The target is the cyclic-phosphate processing Receiver domain-containing protein from Paenibacillus.

Target sequence: MINVYLDDLRPCPKGFKLARSVEQCIDLMKAGPVNILSLDHDLGLGKATGYDLVKYMVEKGLYAKKEIIIHSANPIGRHLMWTLLHKHKPSHVKLSVRPQPLAFKI

Starting nanobody, numbered sequentially along the chain: QWQLVESGGGLVQAGGSLRLSCTASGFTGIIDIAGWYRQTAGNEREWVAFIDIGGLTFYADSVKGRFTISRDNAKNTVYLQMNSLKPEDTAVYYCATPSASLGRDPSWGQGTPVTVSS

A model of the two together, with the target as the first chain:
């Protein structure tokens, strides 16, 4: 199993495979089981968002096996993703909110 | 440059109704996701409701069954119908979007005050 970190700007944490877009994240999730999935909301101007990914996950029944982390600094996007995941995720999958500031902020 | 503009707030007696509107001014696309928050003095903004582009809705427990969020994509407008209003609904109501067209920061309107008298 792999861990996936979805973010277009932040450096990828140790032990995670990086996805820079919703499409890349979906490709990784389809290629094999994902243990921990850590999600941003905002992935660039005009791009699909973490909320779009969460809608896809709910529609397909496609989840991390152990934990989904919402690491977005966007409080509105974070809450929207949490609301949908909290309602639909399997009971054995942990849902955590761990906001991360943008790496280049001073 | 675009902004969210709230309207429809005011003074209403308990048990009454108000309809709030949020319009995206200067935006040429359709608002993908919009929501309502409310704030009382000295407190953080409290989430009220969300609606997405497909019409999927979410409500805070404190307003469920009394408030209805809806949208009119032709007018780029989101509405909050507030029925059976209580004094504890008194707040400044903000329209908000996690709009991807603005990058990282959420977009907020200026707020529309709602006062519910007993």
């Amino acid at each position: 199993m792999i861990n996936v970190y979805l973010d277009d700007l932040r450096p990828c944490p140790k032990g995670f495979k990086l996805a820079r877009s919703v499409e890349q994240c979906i490709d990784l999730m389809k290629a094999g089981p994902v243990n921990i999935l850590s999600l941003d909301h905002d992935l660039g101007l005009g791009k699909a968002t973490g909320y779009d990914l969460v809608k896809y996950m709910v529609e397909k029944g496609l989840y991390a096996k152990k934990e989904i982390i919402i690491h977005s600094a966007n409080p509105i996007g974070r809450h929207l993703m949490w609301t949908l995941l909290h309602k639909h995720k399997p009971s054995h999958v942990k849902l955590s909110v761990r906001p991360q500031p943008l790496a280049f902020k001073i | 440059q675009w902004q969210l503009v709230e309207s429809g707030g005011g003074l209403v007696q308990a048990g009454g109704s108000l309809r709030l509107s949020c319009t995206a001014s200067g935006f040429t696309g359709i608002i993908d996701i919009a929501g309502w928050y409310r704030q009382t003095a000295g407190n953080e903004r409290e989430w009220v409701a969300f609606i997405d582009i497909g019409g999927l809705t979410f409500y805070a427990d404190s307003v469920k069954g009394r408030f209805t969020i809806s949208r009119d994509n032709a007018k780029n407008t989101v509405y909050l119908q507030m029925n059976s209003l209580k004094p504890e609904d008194t707040a400044v109501y903000y329209c908000a979007t996690p709009s991807a067209s603005l990058g990282r920061d959420p977009s907020w309107g200026q707020g529309t005050p709602v006062t519910v008298s007993s």

All structures and binding effects described here are computed predictions that experiments would have to confirm.

## Trial 1: Thr97Phe

Thr97Phe puts an aromatic ring in place of a small polar side chain in the binder's CDR3. The starting design, which is the first baseline, cannot be placed reliably on the target, so the contacts of Thr97 are unknown. The variant ranks worse and is dropped. Its own placement is also uncertain, leaving no contacts to explain the result.

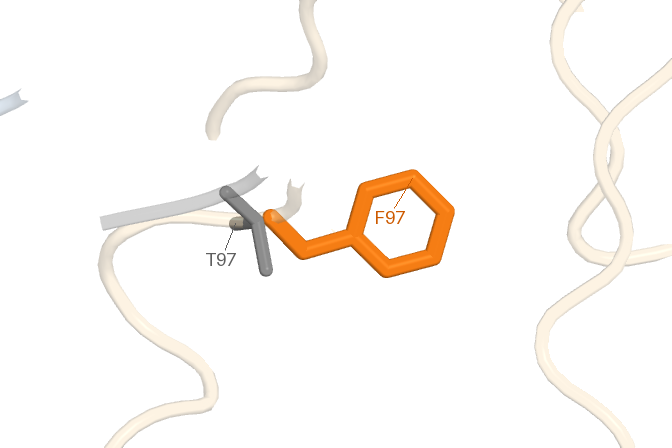
Thr97Phe, with the old side chain gray and the new one orange; target residues, blue in these close-ups, are too distant to be drawn here. Throughout, dashed lines are the polar contacts of just the one model drawn; the text counts only contacts that most of the models share.

## Trial 2: Ile33Tyr

Ile33Tyr replaces a branched aliphatic residue in CDR1, whose partners cannot be assigned, with a larger phenol. Computed binding goes down, and Ile33 stays. No dependable binding mode emerges, so a poor fit of the ring is only a guess.

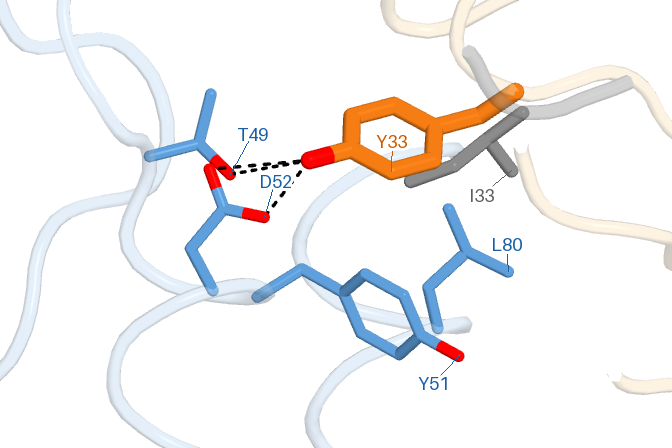
Ile33Tyr with target Thr49, Tyr51, Asp52 and Leu80.

## Trial 3: Asp52Trp

Asp52Trp exchanges a carboxylate in the binder's CDR2, likewise without known contacts, for a bulky indole. The variant is inferior by the score, and the starting design remains the baseline. With the complex still unresolved, lost charge and added bulk cannot be separated as causes.

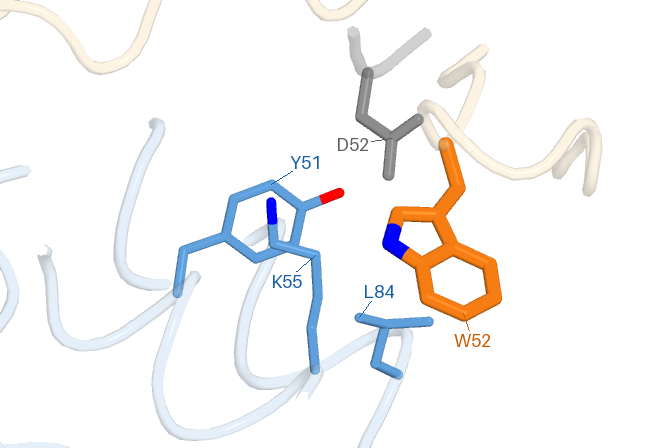
Binder Asp52Trp with target Tyr51, Lys55 and Leu84.

## Trial 4: Leu102Gly

Leu102Gly removes a hydrophobic CDR3 side chain whose position against the target is undefined. This design ranks better and becomes the baseline. The nanobody now settles into a credible orientation, with Gly102 just grazing target Gly44 and Leu45. So little contact hardly explains the gain, although glycine's flexibility may help this particular version of the loop to seat.

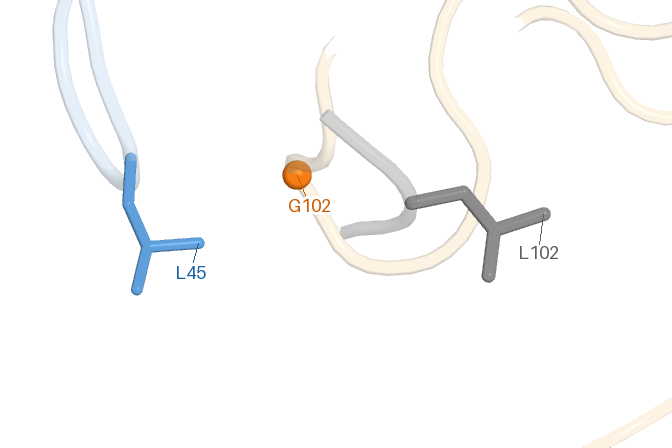
Leu102Gly beside target Leu45, with the old binder laid onto the new pose.

## Trial 5: Pro98Tyr

Pro98Tyr alters a CDR3 proline that rests against target His41 and Ile76 and hydrogen-bonds through its backbone to target Asn74. The variant is predicted to bind far more weakly and is set aside. It no longer has a trustworthy placement. Proline restricts the backbone, and the loop as it stands may have too few other anchors to accommodate a larger, less constrained residue.

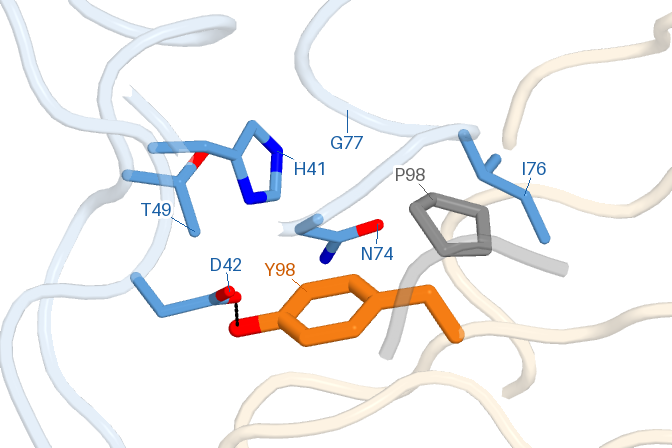
Pro98Tyr with target His41, Asp42, Thr49, Asn74, Ile76 and Gly77.

## Trial 6: Pro98Tyr and Ala100Lys

Pro98Tyr is now paired with Ala100Lys, also in CDR3. In the baseline, Pro98 touches target His41, Asn74 and Ile76, while Ala100 has no consistent partner. The pair is superior by the score, and both substitutions are carried forward.

Tyr98 lies against target His41 and Asp42 and hydrogen-bonds to the latter. Lys100 forms a salt bridge with target Asp52, lies along target Gly46 and Thr49, and makes a backbone-to-backbone hydrogen bond with Gly46. Binder Ile33 shifts from target Tyr51 to Ile76, binder Tyr37 leaves Ile76, and binder Ser99 loses its hydrogen bond to target Asp42.

Only Lys100 distinguishes this design from that of trial 5, so the lysine accounts for the recovery when Tyr98 is present. Its long, positively charged side chain probably secures the loop by reaching the target's carboxylate.

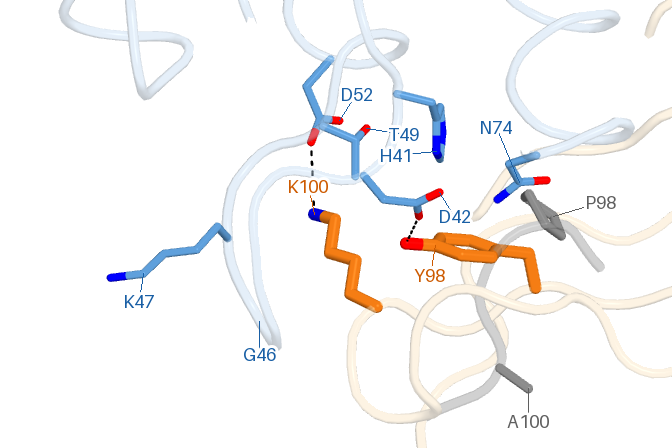
Pro98Tyr and Ala100Lys with target His41, Asp42, Gly46, Thr49, Asp52 and Asn74.

## Trial 7: Phe50Leu and Lys100Met

Phe50Leu shrinks a CDR2 residue that sits on the target's helical Ile76, His79 and Leu80, while Lys100Met removes the charge paired with target Asp52. Computed binding goes down sharply, and neither substitution is kept. The model cannot settle on an arrangement for the complex. Methionine has much of lysine's length but cannot form the salt bridge, a plausible cause, though Leu50 may also contribute.

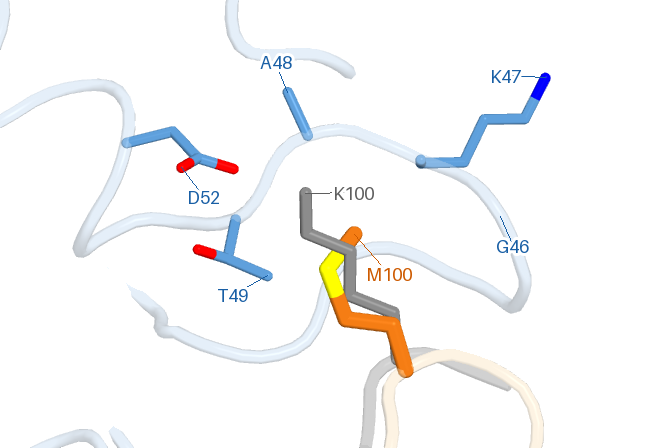
Lys100Met with target Gly46, Lys47, Ala48, Thr49 and Asp52.

## Trial 8: Lys100Val

Lys100Val changes only the lysine that contacts target Gly46, Thr49 and Asp52. The design ranks far worse, so Lys100 stays. A reliable binding mode again disappears, this time through position 100 alone. Valine lacks both reach and charge, which supports the inference that the salt bridge helps anchor this loop.

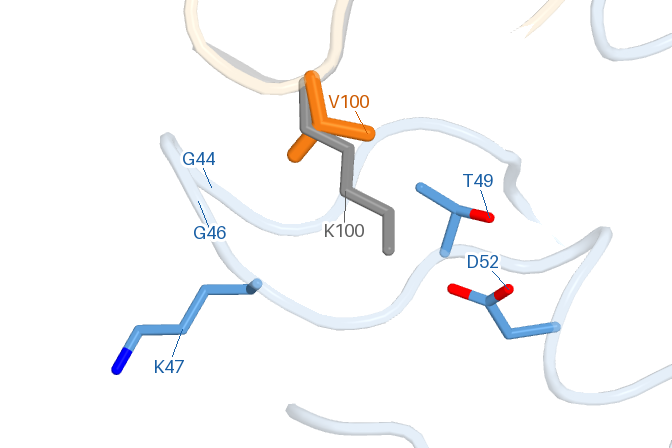
Lys100Val with target Gly44, Gly46, Lys47, Thr49 and Asp52.

## Trial 9: Arg104Tyr

Arg104Tyr replaces a CDR3 arginine that forms a salt bridge with target Asp8 and leans on target Leu9 and Asp42. It also hydrogen-bonds to the Asp42 backbone and, through its own backbone, to target Asn74. Computed binding is about unchanged, and the baseline keeps Arg104.

Tyr104 rests on target Asn74 and Pro75 instead, and binder Tyr98 loses its packing against target Asp42. The ring's new contacts may offset the lost polar ones, suggesting that this salt bridge is dispensable.

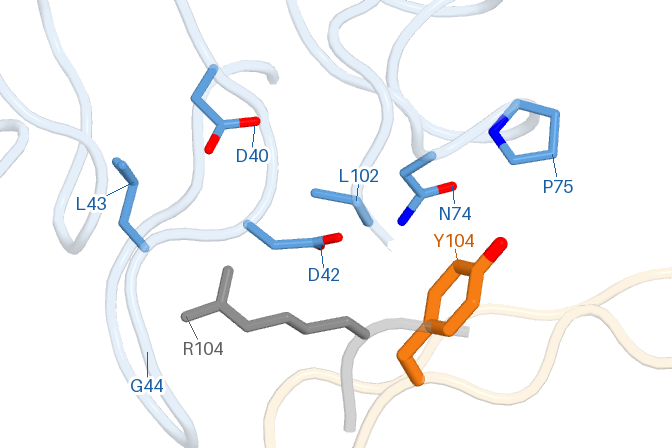
Arg104Tyr with nearby target residues, including Asp42, Leu43, Gly44, Asn74 and Pro75.

## Trial 10: Phe50Val

Phe50Val trades the CDR2 ring covering target Ile76, His79 and Leu80 for a small branched group. The variant ranks about the same, and Phe50 is retained.

Val50 still reaches Ile76 and Leu80 but not His79. Binder Tyr37, in the framework, now meets target Pro75 and hydrogen-bonds to the backbones of Pro75 and Ile76. Meanwhile binder Asp52 loses its salt bridge to target Lys55, Tyr98 its hydrogen bond to target Asp42, and Lys100 its packing against target Gly46. The gains and losses appear to cancel.

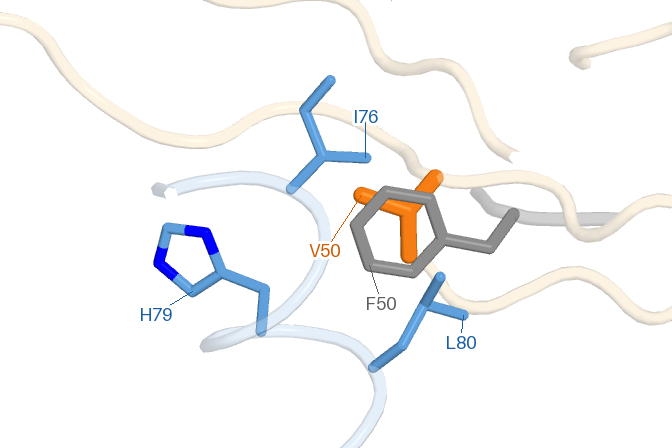
Phe50Val with target Ile76, His79 and Leu80.

## Trial 11: Ala96Phe

Ala96Phe enlarges a CDR3 residue whose methyl group touches target Ile76. The result is roughly level by the score, and Ala96 stays. Phe96 also contacts Ile76, now joined by binder Tyr37 and Trp108. However, packing is lost between binder Ile33 and target Ile76, Tyr98 and target Asp42, and Arg104 and target Leu9. The extra bulk seems to redistribute contact without a net benefit.

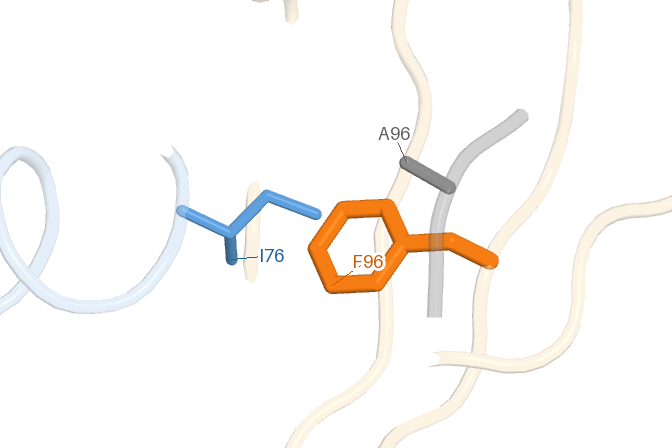
Ala96Phe beside target Ile76.

## Trial 12: Thr97Val and Lys100Asn

Thr97Val removes a hydroxyl from a CDR3 residue that only brushes target Ile76. Lys100Asn puts a short neutral amide in place of the lysine bridging to target Asp52. This design is predicted to bind much more weakly and is discarded. Its orientation on the target is uncertain. The outcome matches the other replacements of Lys100, although an effect of Val97 cannot be excluded.

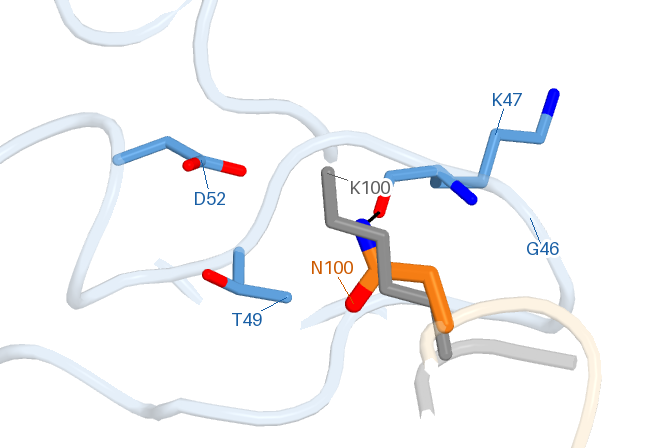
Lys100Asn with target Gly46, Lys47, Thr49 and Asp52.

## Trial 13: Asp105Gly

Asp105Gly deletes an acidic CDR3 side chain that has no lasting contact with the target. Computed binding goes up, making this the new baseline. The Gly105 backbone hydrogen-bonds to target Asp42, while the hydrogen bonds from Tyr98 to that aspartate and from the Arg104 backbone to target Asn74 disappear. Removing a negative charge near Asp42 may relieve repulsion, and glycine may let the backbone turn toward it.

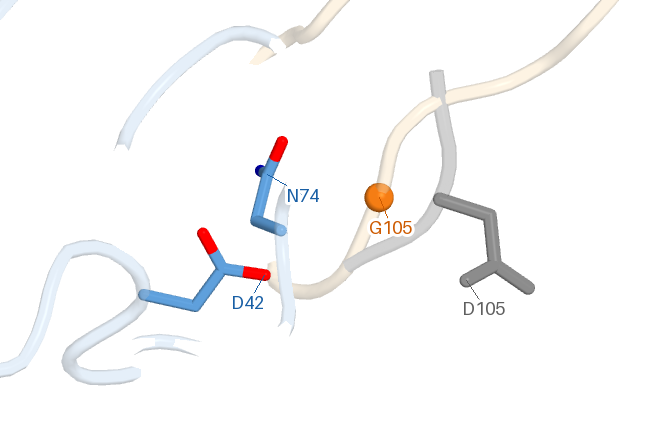
Asp105Gly with target Asp42 and Asn74.

## Trial 14: Tyr98Ile

Tyr98Ile substitutes an aliphatic side chain for the CDR3 ring that now lies against target His41, Asp42 and Thr49. Predicted binding hardly moves, and Tyr98 remains. Ile98 touches target His41 and Ile76, while binder Ile33 loses contact with Ile76. In this loop, nonpolar contact with His41 may matter more than an aromatic ring or a hydroxyl.

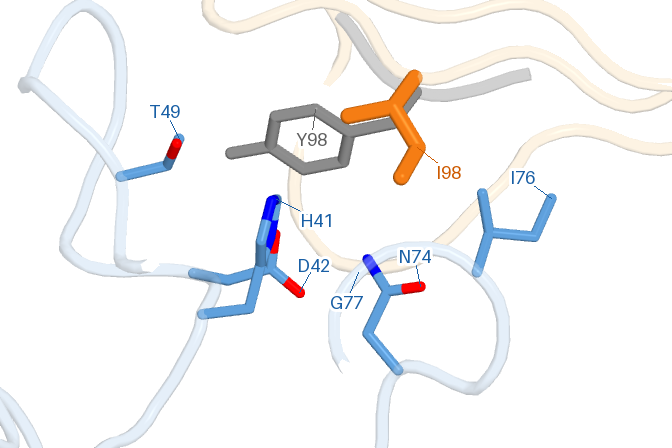
Tyr98Ile with target His41, Asp42, Thr49, Asn74, Ile76 and Gly77.

## Trial 15: Phe50Trp

Phe50Trp widens the CDR2 ring that contacts target Ile76, His79 and Leu80. The variant is inferior by the score and is not adopted. Trp50 touches the same residues, so the contacts do not explain the decline. The indole may simply fit the helix surface less comfortably than phenylalanine or valine.

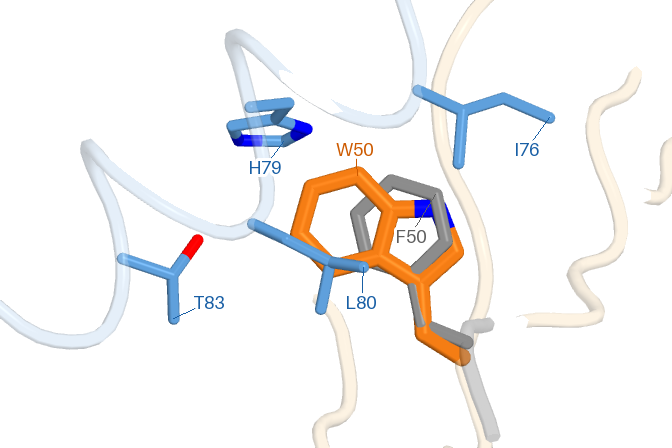
Phe50Trp with target Ile76, His79, Leu80 and Thr83.

## Trial 16: Lys100Ala and Pro106Leu

Lys100Ala truncates the lysine that reaches target Asp52, and Pro106Leu replaces a CDR3 proline resting on target Pro75 and Ile76. The pair ranks far worse, leaving the baseline as it is. No reliable complex is obtained. Loss of the salt bridge would fit the earlier trials, but losing proline's rigidity could also disturb the loop, and this trial does not separate the two.

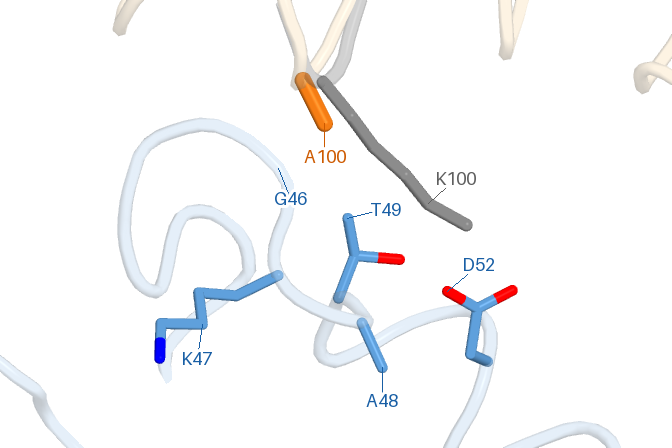
Lys100Ala with target Gly46, Lys47, Ala48, Thr49 and Asp52.

## Trial 17: Gly102Leu

Gly102Leu restores the starting residue at a CDR3 position where glycine only skims target Leu45. The design is predicted to bind more tightly and becomes the baseline. Leu102 also makes only marginal contact with Leu45, and binder Ile33 parts from target Ile76, so the contacts offer no clear reason. Since trial 4 favors the opposite substitution, the preference appears to depend on the rest of CDR3. With Tyr98, Lys100 and Gly105 present, flexibility at position 102 may no longer help.

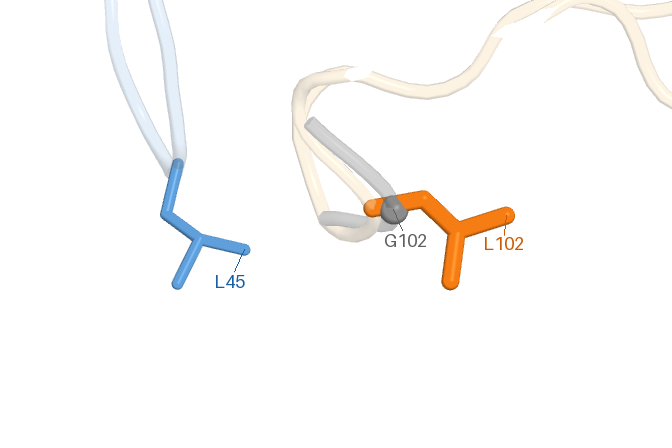
Gly102Leu beside target Leu45.

## The resulting design

The design from trial 17 is the best overall: QWQLVESGGGLVQAGGSLRLSCTASGFTGIIDIAGWYRQTAGNEREWVAFIDIGGLTFYADSVKGRFTISRDNAKNTVYLQMNSLKPEDTAVYYCATYSKSLGRGPSWGQGTPVTVSS

It differs from the start by Pro98Tyr, Ala100Lys and Asp105Gly and ranks far better, although its interface is predicted with only moderate confidence.

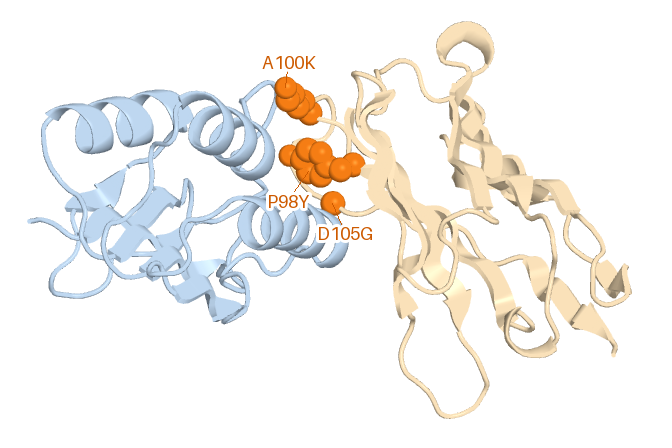
The whole final complex, with the target pale blue, the binder pale orange and the side chains that differ from the start as orange spheres.

## What the predictions favor

Against the target's loops, the predictions favor a CDR3 that complements acidic residues and offers backbone hydrogen bonds. The clearest preference is for lysine at binder position 100, reaching target Asp52 on the neighboring helix. Glycine is preferred to aspartate at binder position 105, beside target Asp42, and the backbones of Lys100 and Gly103 pair with those of target Gly46 and Gly44. Binder Arg104 bridges to target Asp8, though tyrosine does about as well. With Lys100 present, position 98 accepts tyrosine or isoleucine against target His41.

Along the target helix from Pro75 to Leu84, the modelled interface is largely hydrophobic. Binder Tyr37, Ala96 and Pro106 gather around target Ile76, binder Trp47 and Phe50 meet target His79, and binder Phe58 covers target Thr83 and Leu84. Binder Ile33 spans target Tyr51 and Leu80, and binder Asp52 adds a hydrogen bond to target Tyr51 and a salt bridge to target Lys55. Phenylalanine and valine rank alike at binder position 50.

The predictions disfavor replacing Lys100 with a neutral residue, and they do not reward bulk for its own sake. Phenylalanine at binder position 96 gains nothing and tryptophan at 50 ranks worse, as do the aromatics tried at 33, 52 and 97 in the starting design. At positions 98 and 102, a side chain is best judged together with the rest of the loop.